Q: A tryptophan sits on a target helix, among leucines and methionines. What protein is this, and what faces it?

A: The target is an SGNH hydrolase-type esterase domain-containing protein from leotiomyceta, faced by an 88-residue helical minibinder. All structures and binding outcomes here are computer predictions, not measurements.

Q: Here are the sequences.

Target: MVKIVNLGSSFSAGPGIAPQINKAASRSGANYAHLLAERLNTDLTDLSVSGCTLLNITETPQVAGGQTFAPQIEGVPEDADIVLILGGGNDMSYIGGLFMEHTWLISAYSLMSRLKGTPLPDMSRPADEEEVIKRYGKALDAIHAKAPRARVIVVEYLTLLGPDTKPMTDVPFDAERLKHHQGVATRLQKATGKAVESRSEWCELVPMAELSQGHAIGSKEPWVFGCTAMEQLTGKTWYHPNGEGMKAVAKVLYERIAKTSKL

Starting binder: MSEDEEMSELLDELEDLMQEIIDVVEEKGGKLPEEDVDLIEKVFDKFFKIVERSFFFIPDDDDDFTVTLEKLERLVSEAKELLERLKR

Here is the predicted structure of the unmutated complex.
């Protein structure tokens, strides 16, 4: 039976998408890895943890949801047939940068920190493009060393801010800030592609950034949650894939895997 | 008005009230009686439980991520009472 392993952060784990099967990891039973494994009728080891950096995949334990998760690489079996990975966004503070645009919410946190006498969370500096290339390469090499026969498939982040995203309407920031955040996404995409390009004999890229451009925030059929009140009230995670986005990624993965006759 | 539209309007109102509370506390230089600080903490903690549901690091709540209309109405009322108290 084909063994599939899923590694990565929140765009893979699926926060805000029912059913949540590991609350500490904010991991959905309907994320793209689970949807893929169900469709292929295969075994899945899902190691994804929302909030992980590429360092949390290779070397650094992650504290999330009151639990300590070992580096995800430690859970990869040597006989894995397919390893999926999505990461690097947290390394670049991509989503964190978007949350910082919600200035009144930041003011509310600052007020409570001051009144309670508690410190604000410590913020690490974002990794630049060169550092993400290094970290991604290290993660890909570690996967290949651990599971040398595995087909490694890197899934790009879905596009959040696309051609239909209207500044000051769909998001609380102007066109200049929109362009800035699109730049962060572009640098993440470039770093991801460069890491894969130099490992093309055993590693391949699923180009979800391009494939999802017409399904970004503000589009007619979004594949991501935006930042609306109703999303917040119903437990949807802002700036993350929605259920349709997960289905779209799973479909692309299925078609790629099924057409190569390895199943 | 649909329940979804009603809830969205209540959240907008709540956010406006929370901003007004922030503004009043900032105007006072952050020096408040302990009992006022306690009331602010209670209201803001309830508000944070709602807004933090958009973040994936809230594991302690029950399995239901949906806020009820009644719960939101109650919190709006509490925020209004707090704001009136702080403006005295």
């Amino acid at each position: 039976m084909v063994k599939i392993v899923n590694l990565g952060s929140s765009f893979s784990a699926g926060p805000g998408i029912a059913p949540q099967i590991n609350k500490a990891a904010s991991r959905s039973g309907a994320n793209y890895a689970h949807l893929l494994a169900e469709r292929l009728n295969t075994d899945l080891t899902d190691l994804s943890v929302s909030g992980c950096t590429l360092l949390n995949i290779t070397e650094t334990p992650q504290v999330a949801g009151g639990q300590t998760f070992a580096p995800q690489i430690e859970g990869v079996p040597e006989d894995a047939d397919i390893v999926l990975i999505l990461g690097g966004g947290n390394d670049m503070s991509y989503i964190g940068g978007l949350f910082m645009e919600h200035t009144w919410l930041i003011s509310a946190y600052s007020l409570m920190s001051r009144l309670k006498g508690t410190p604000l969370p410590d913020m690490s500096r974002p990794a630049d493009e060169e550092e993400v290339i290094k970290r991604y390469g290290k993660a890909l090499d570690a996967i290949h060393a651990k599971a040398p026969r595995a087909r490694v498939i890197v899934v790009e982040y879905l596009t959040l801010l696309g051609p239909d995203t209207k500044p000051m309407t769909d998001v609380p920031f102007d066109a200049e800030r929109l362009k800035h955040h699109q730049g962060v996404a572009t640098r993440l995409q470039k770093a991801t592609g460069k890491a894969v390009e130099s490992r093309s004999e055993w590693c391949e890229l699923v180009p979800m950034a391009e494939l999802s451009q017409g399904h970004a925030i503000g589009s007619k059929e979004p594949w991501v949650f935006g930042c609306t009140a109703m999303e917040q009230l119903t437990g949807k995670t802002w700036y993350h894939p929605n259920g349709e986005g997960m289905k779209a990624v799973a479909k692309v993965l299925y078609e790629r895997i099924a057409k190569t006759s390895k199943l | 008005m649909s329940e979804d539209e009603e809830m969205s309007e209540l959240l907008d109102e709540l956010e406006d009230l929370m901003q007004e509370i922030i503004d009043v506390v900032e105007e006072k230089g952050g020096k408040l009686p302990e009992e006022d600080v306690d009331l602010i903490e209670k209201v803001f903690d309830k508000f944070f439980k709602i807004v933090e549901r958009s973040f994936f690091f809230i594991p302690d709540d029950d399995d239901d991520f949906t806020v009820t209309l009644e719960k939101l109405e109650r919190l709006v009322s509490e925020a209004k009472e707090l704001l009136e108290r702080l403006k005295r």

Replacements are always in the binder, and the residues they touch are the target's. Round one changes Ile22 to Trp, Phe56 to Asn and Phe65 to Asn. Ile22 rests against Ser107, Ala108 and Leu111, while the phenylalanines make little steady contact. Is binding expected to hold, rise or fall?

A: Likely to fall sharply, with no reliable pose. Tryptophan may crowd the target helix, but any of the three could be responsible. The start remains the working design.

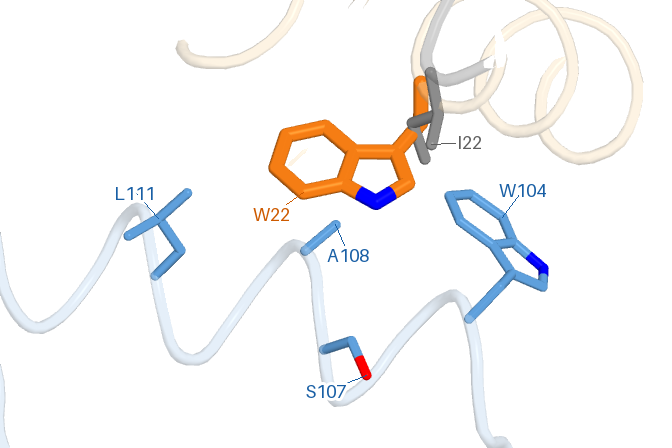
Ile22 to Trp near the target's Trp104, Ser107, Ala108 and Leu111, with the old side chain gray, the new orange and the target's residues blue. Here and below, any dashes link polar atoms that lie close in one sampled model; the text follows the consensus of the predictions, so the two can differ.

Q: Next come Glu26 to Pro and Arg53 to Gln. Glu26 forms a salt bridge with Arg114; Arg53 grazes Leu233, Gly235 and Lys236. Better or worse?

A: Worse; predicted binding drops, and both are discarded. Gln53 only brushes the target. Pro26 loses the salt bridge and may also distort the binder's first helix.

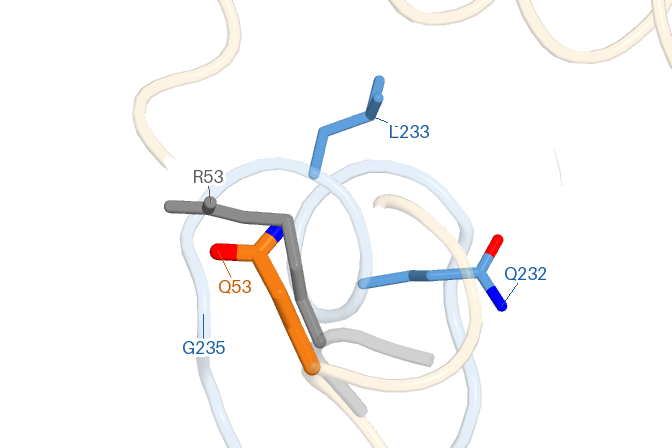
Arg53 to Gln near the target's Gln232, Leu233 and Gly235.

Q: Phe55, in a loop, lies against Phe99 and Leu105. Does Phe55 to Met bind more tightly?

A: Yes, in the prediction, and it is kept. Met55 meets Phe99 and Tyr109, although the binder's Glu41 loses its salt bridge and Glu52 its packing on Tyr109. A flexible chain may fit between these rings better.

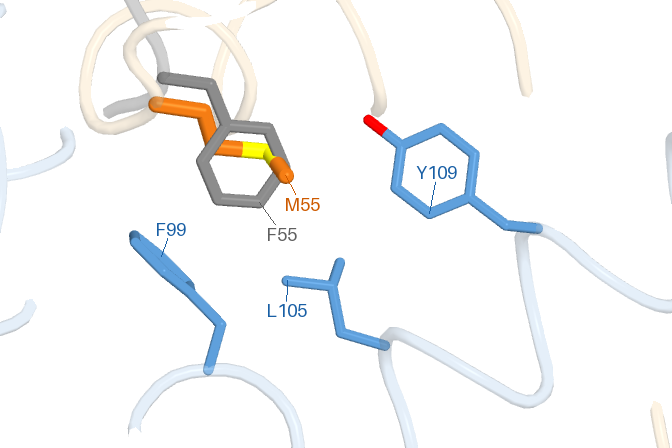
Phe55 to Met with the target's Phe99, Leu105 and Tyr109.

Q: What about Gly30 to Leu with Phe56 to Val? Gly30 has no steady partner, and Phe56 now touches Ile95 and His240.

A: Likely to gain binding, so both join the working design. Leu30 reaches Arg114 and Leu115, while Val56 settles against Ser10, Ser50 and His240. Added nonpolar contact or a neater loop fit could explain it.

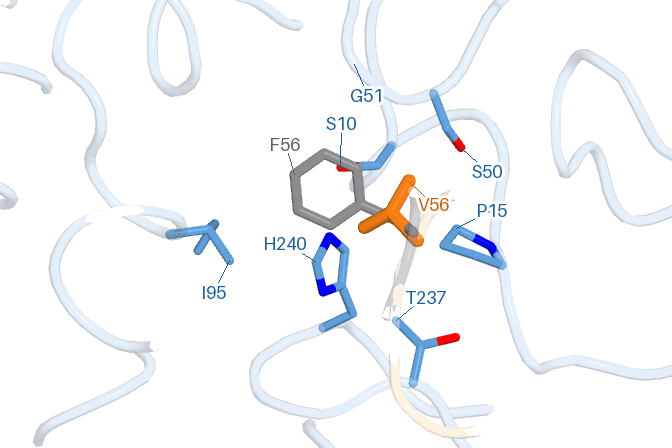
Phe56 to Val with target residues including Ser10, Ser50, Ile95 and His240.

Q: Consider Leu30 to Gly and Ser54 to Gly. Leu30 has those new contacts. Ser54 nestles against Gln232 and Trp238, hydrogen-bonding to the former and pairing backbones with the latter. Worth ordering?

A: No; predicted binding is far worse. Gly30 loses its partners, and Gly54 retains only the backbone bond. Either loss could matter, and neither replacement stays.

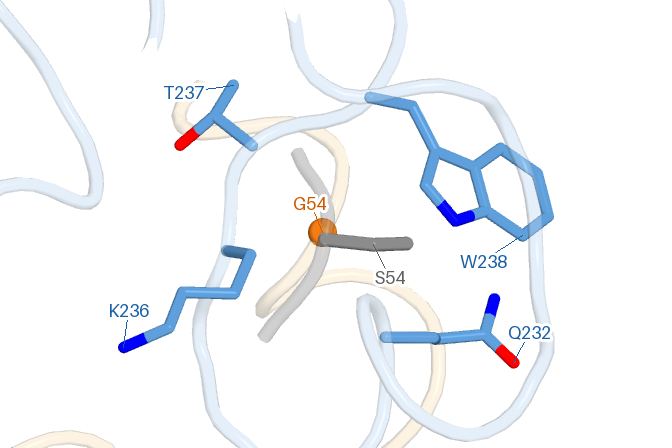
Ser54 to Gly beside the target's Gln232 and Trp238.

Q: Does Ser54 to Val bind more tightly when paired with Glu52 to Met? Ser54 holds Gln232 and Trp238, and Glu52 hydrogen-bonds to Tyr109.

A: No, far less tightly in the model, which finds no convincing pose. Both replacements remove polar groups from hydrogen-bonding positions, a plausible cause. They are dropped.

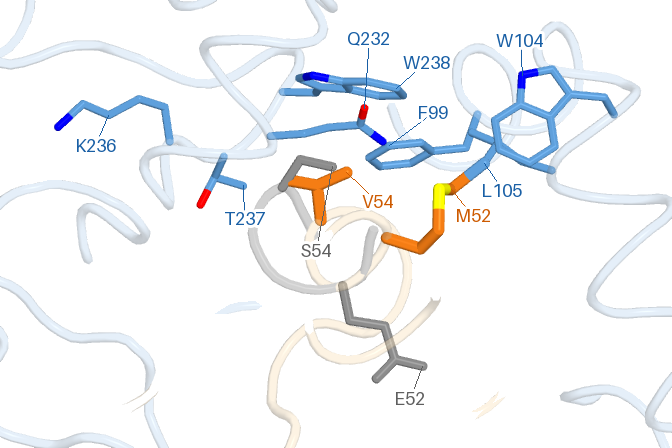
Ser54 to Val and Glu52 to Met, with target residues including Leu105, Gln232 and Trp238.

Q: And Ser54 to Gly alone, at that same contact with Gln232 and Trp238?

A: Likely to lose a great deal of binding, so serine stays. Gly54 merely skims Thr237, and the binder's Arg53 and Met55 lose contacts too. This replacement is damaging by itself, perhaps because serine steadies the whole end of the second helix.

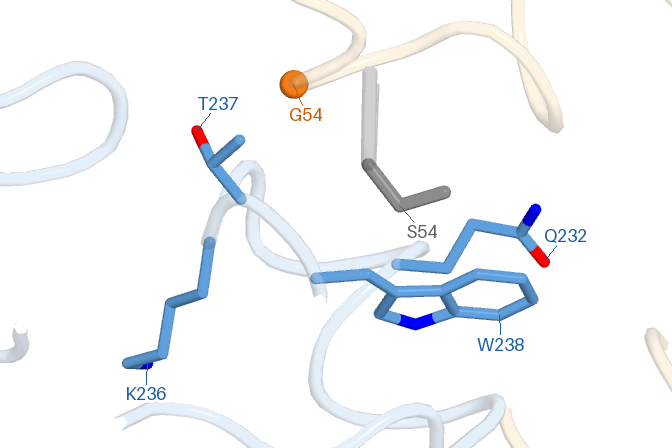
Ser54 to Gly near the target's Gln232, Thr237 and Trp238.

Q: Now take Leu11 to Val, Gln19 to Phe and Ser54 to Phe. Leu11 leans on Ala229 and Leu233, Gln19 grazes Trp104, and Ser54 has its usual partners. Better or worse?

A: Far worse by prediction, without a dependable pose, and none is kept. A ring may not fit serine's space, though the other replacements could contribute.

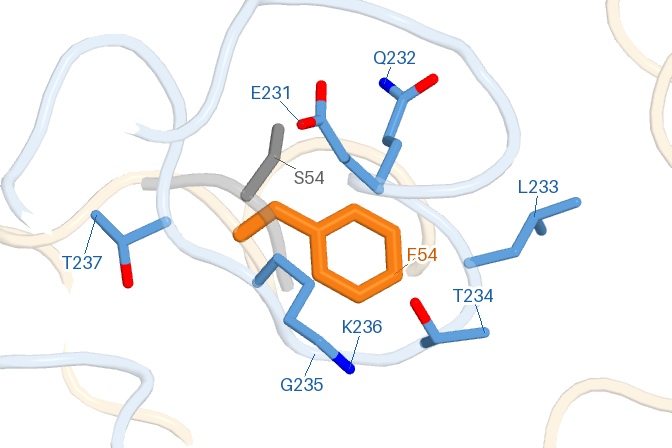
Ser54 to Phe beside the target's Glu231 through Thr237.

Q: How about Glu15 to Leu, Leu30 to Phe and Phe48 to Gln? Glu15 touches Trp104, Leu30 meets Arg114 and Leu115, and Phe48 covers Ala108, Tyr109 and Met112. Tighter?

A: No, predicted to be much weaker, with no trustworthy pose, so the working design stands. Putting polar glutamine on that hydrophobic patch is a suspect, but it is not tested alone.

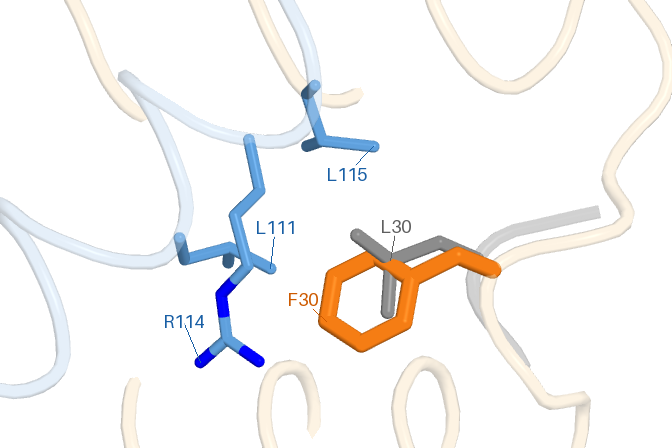
Leu30 to Phe near the target's Leu111, Arg114 and Leu115.

Q: The next round brings Glu15 to Gln and Ile22 to Val. Glu15 lies on Trp104, and Ile22 on Ser107, Ala108 and Leu111. What is expected?

A: A likely gain, and both carry forward. Gln15 keeps Trp104, while Val22 keeps Ser107 and Leu111. The binder's Gln19 gains a hydrogen bond to Ser107, and its Val51 reaches Trp104. Removing charge beside the ring, or trimming bulk, may let the helices seat better.

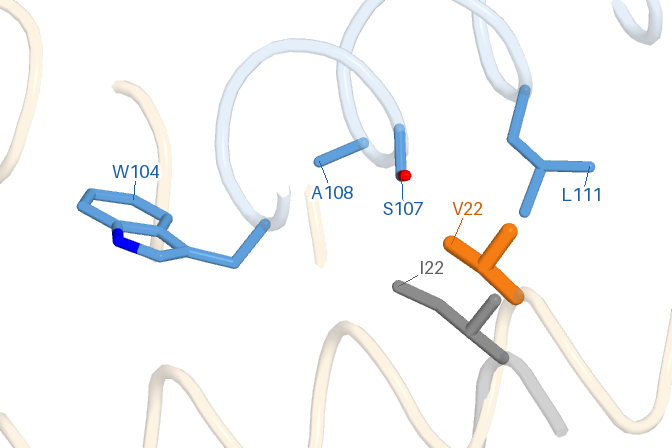
Ile22 to Val with the target's Trp104, Ser107, Ala108 and Leu111.

Q: Should I order Leu11 to Trp, Asp12 to Leu and Val51 to Ala? Leu11 contacts Ala229, Gln232 and Leu233, Asp12 brushes Ala229, and Val51 touches Trp104 and Gln232.

A: Predicted binding improves, and all three stay. Trp11 keeps leucine's partners and adds a hydrogen bond to Gln232. Ala51 bonds to Gln232 through its backbone, while Leu12 has no steady contact. The smaller alanine may make room for the indole, though the credit cannot be divided.

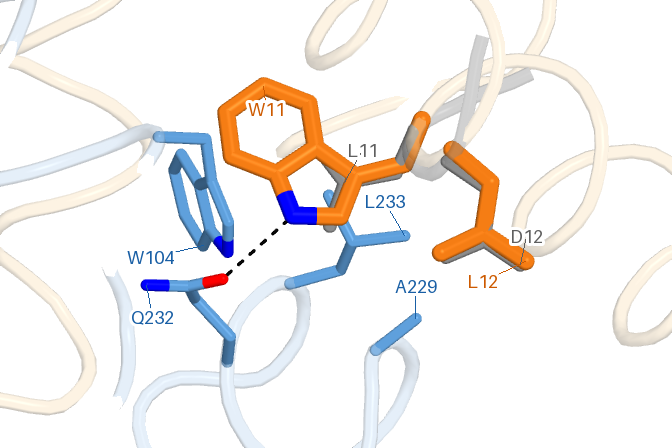
Leu11 to Trp and Asp12 to Leu with the target's Trp104, Ala229, Gln232 and Leu233.

Q: Ile40 rests on Leu115, and Val67 on Leu233. Do Ile40 to Val and Val67 to Pro tighten binding?

A: No, it is modelled as about equally tight, so neither is adopted. Val40 only skims Leu111, Met112 and Leu115, and Pro67 keeps Leu233. These positions seem tolerant of modest nonpolar swaps.

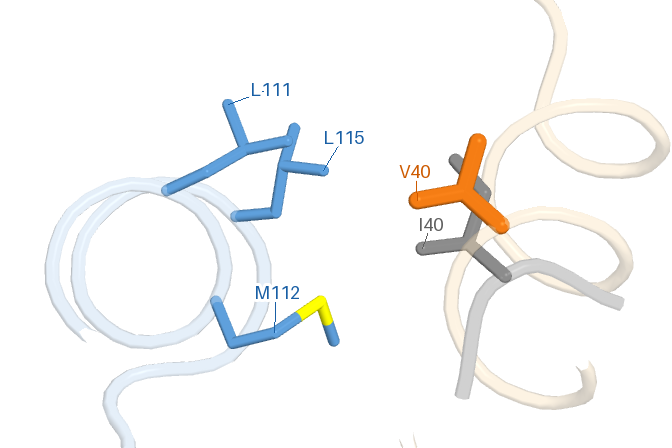
Ile40 to Val near the target's Leu111, Met112 and Leu115.

Q: What of Ser54 to Asn with Met55 to Leu? Ser54 still bonds to Gln232 and Trp238, and Met55 now spans Phe99, Leu105 and Tyr109.

A: Likely to lose binding, so both are set aside. Asn54 touches the same partners without the hydrogen bonds, and Leu55 retains only Phe99. Asparagine may be too large to align, or branched leucine may lack methionine's reach.

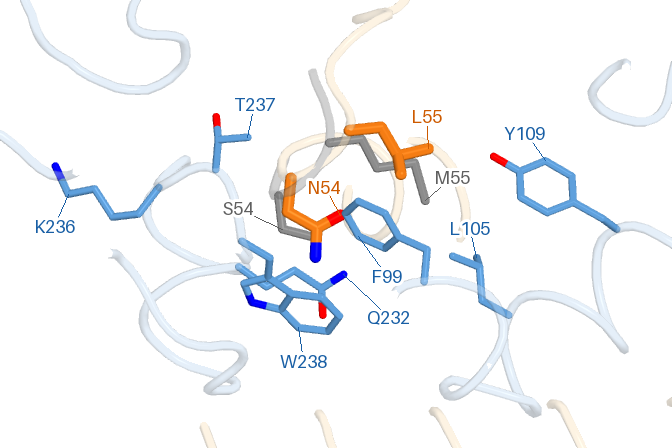
Ser54 to Asn and Met55 to Leu with target residues including Phe99, Tyr109, Gln232 and Trp238.

Q: Is Val67 to Pro alone better or worse, given valine's contact with Leu233?

A: Neither; predicted binding is about the same, and valine stays. Proline preserves that contact. The binder's Asp63 loses its salt bridge to Lys23 while its Ile58 gains contact there, apparently at little net cost.

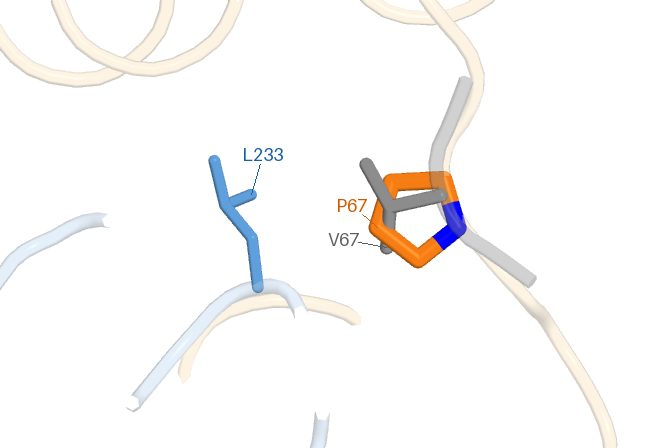
Val67 to Pro beside the target's Leu233.

Q: Take Glu26 to Asp and Glu41 to Tyr. Glu26 pairs with Arg114; Glu41 lies along Met112 and forms a salt bridge with Lys116. Any tighter?

A: No, about as tight in the prediction, and neither is kept. Asp26 preserves its salt bridge. Tyr41 trades its own for packing and a backbone hydrogen bond at Leu115, which the binder's Leu30 stops touching. Gains and losses may cancel.

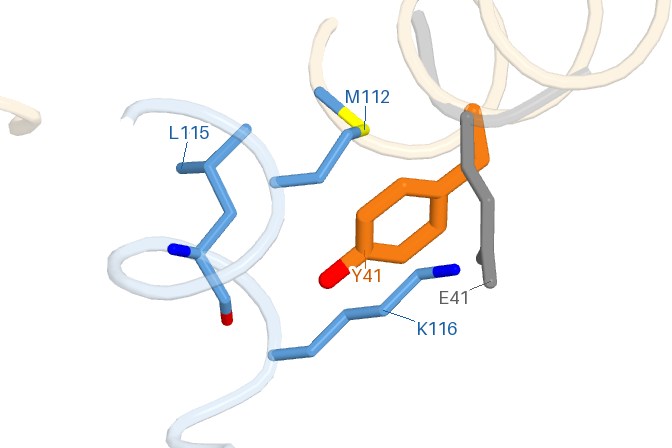
Glu41 to Tyr with the target's Met112, Leu115 and Lys116.

Q: Which design is best overall?

A: The one from round eleven, carrying Trp11, Leu12, Gln15, Val22, Leu30, Ala51, Met55 and Val56. It is predicted to bind far better than the start, with a confidently modelled interface.

Final binder: MSEDEEMSELWLELQDLMQEIVDVVEEKGLKLPEEDVDLIEKVFDKFFKIAERSMVFIPDDDDDFTVTLEKLERLVSEAKELLERLKR

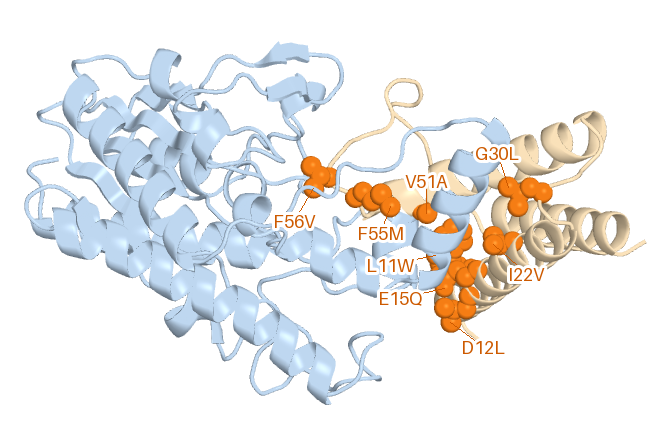
The final complex, with the target pale blue, the binder pale orange and side chains that differ from the start as orange spheres.

Q: So what does this target want from a binder?

A: The predictions favor nonpolar cover along the target helix from Trp104 to Leu115, supplied by the binder's Val22, Leu30, Phe44, Phe47 and Phe48, with acidic Glu26 facing the target's Arg114. They favor a small hydroxyl, Ser54, at the target's Gln232 and Trp238, and flexible Met55 against its Phe99 and Tyr109. The binder's Trp11 and Ala51 also engage Gln232, though they arrive together; only methionine's gain is isolated.

Above all, avoid replacing Ser54, since every variant lacking it has weaker predicted binding. Bulk at binder position 22, proline at 26 and a polar residue at 48 also look risky, although each is seen only alongside other replacements.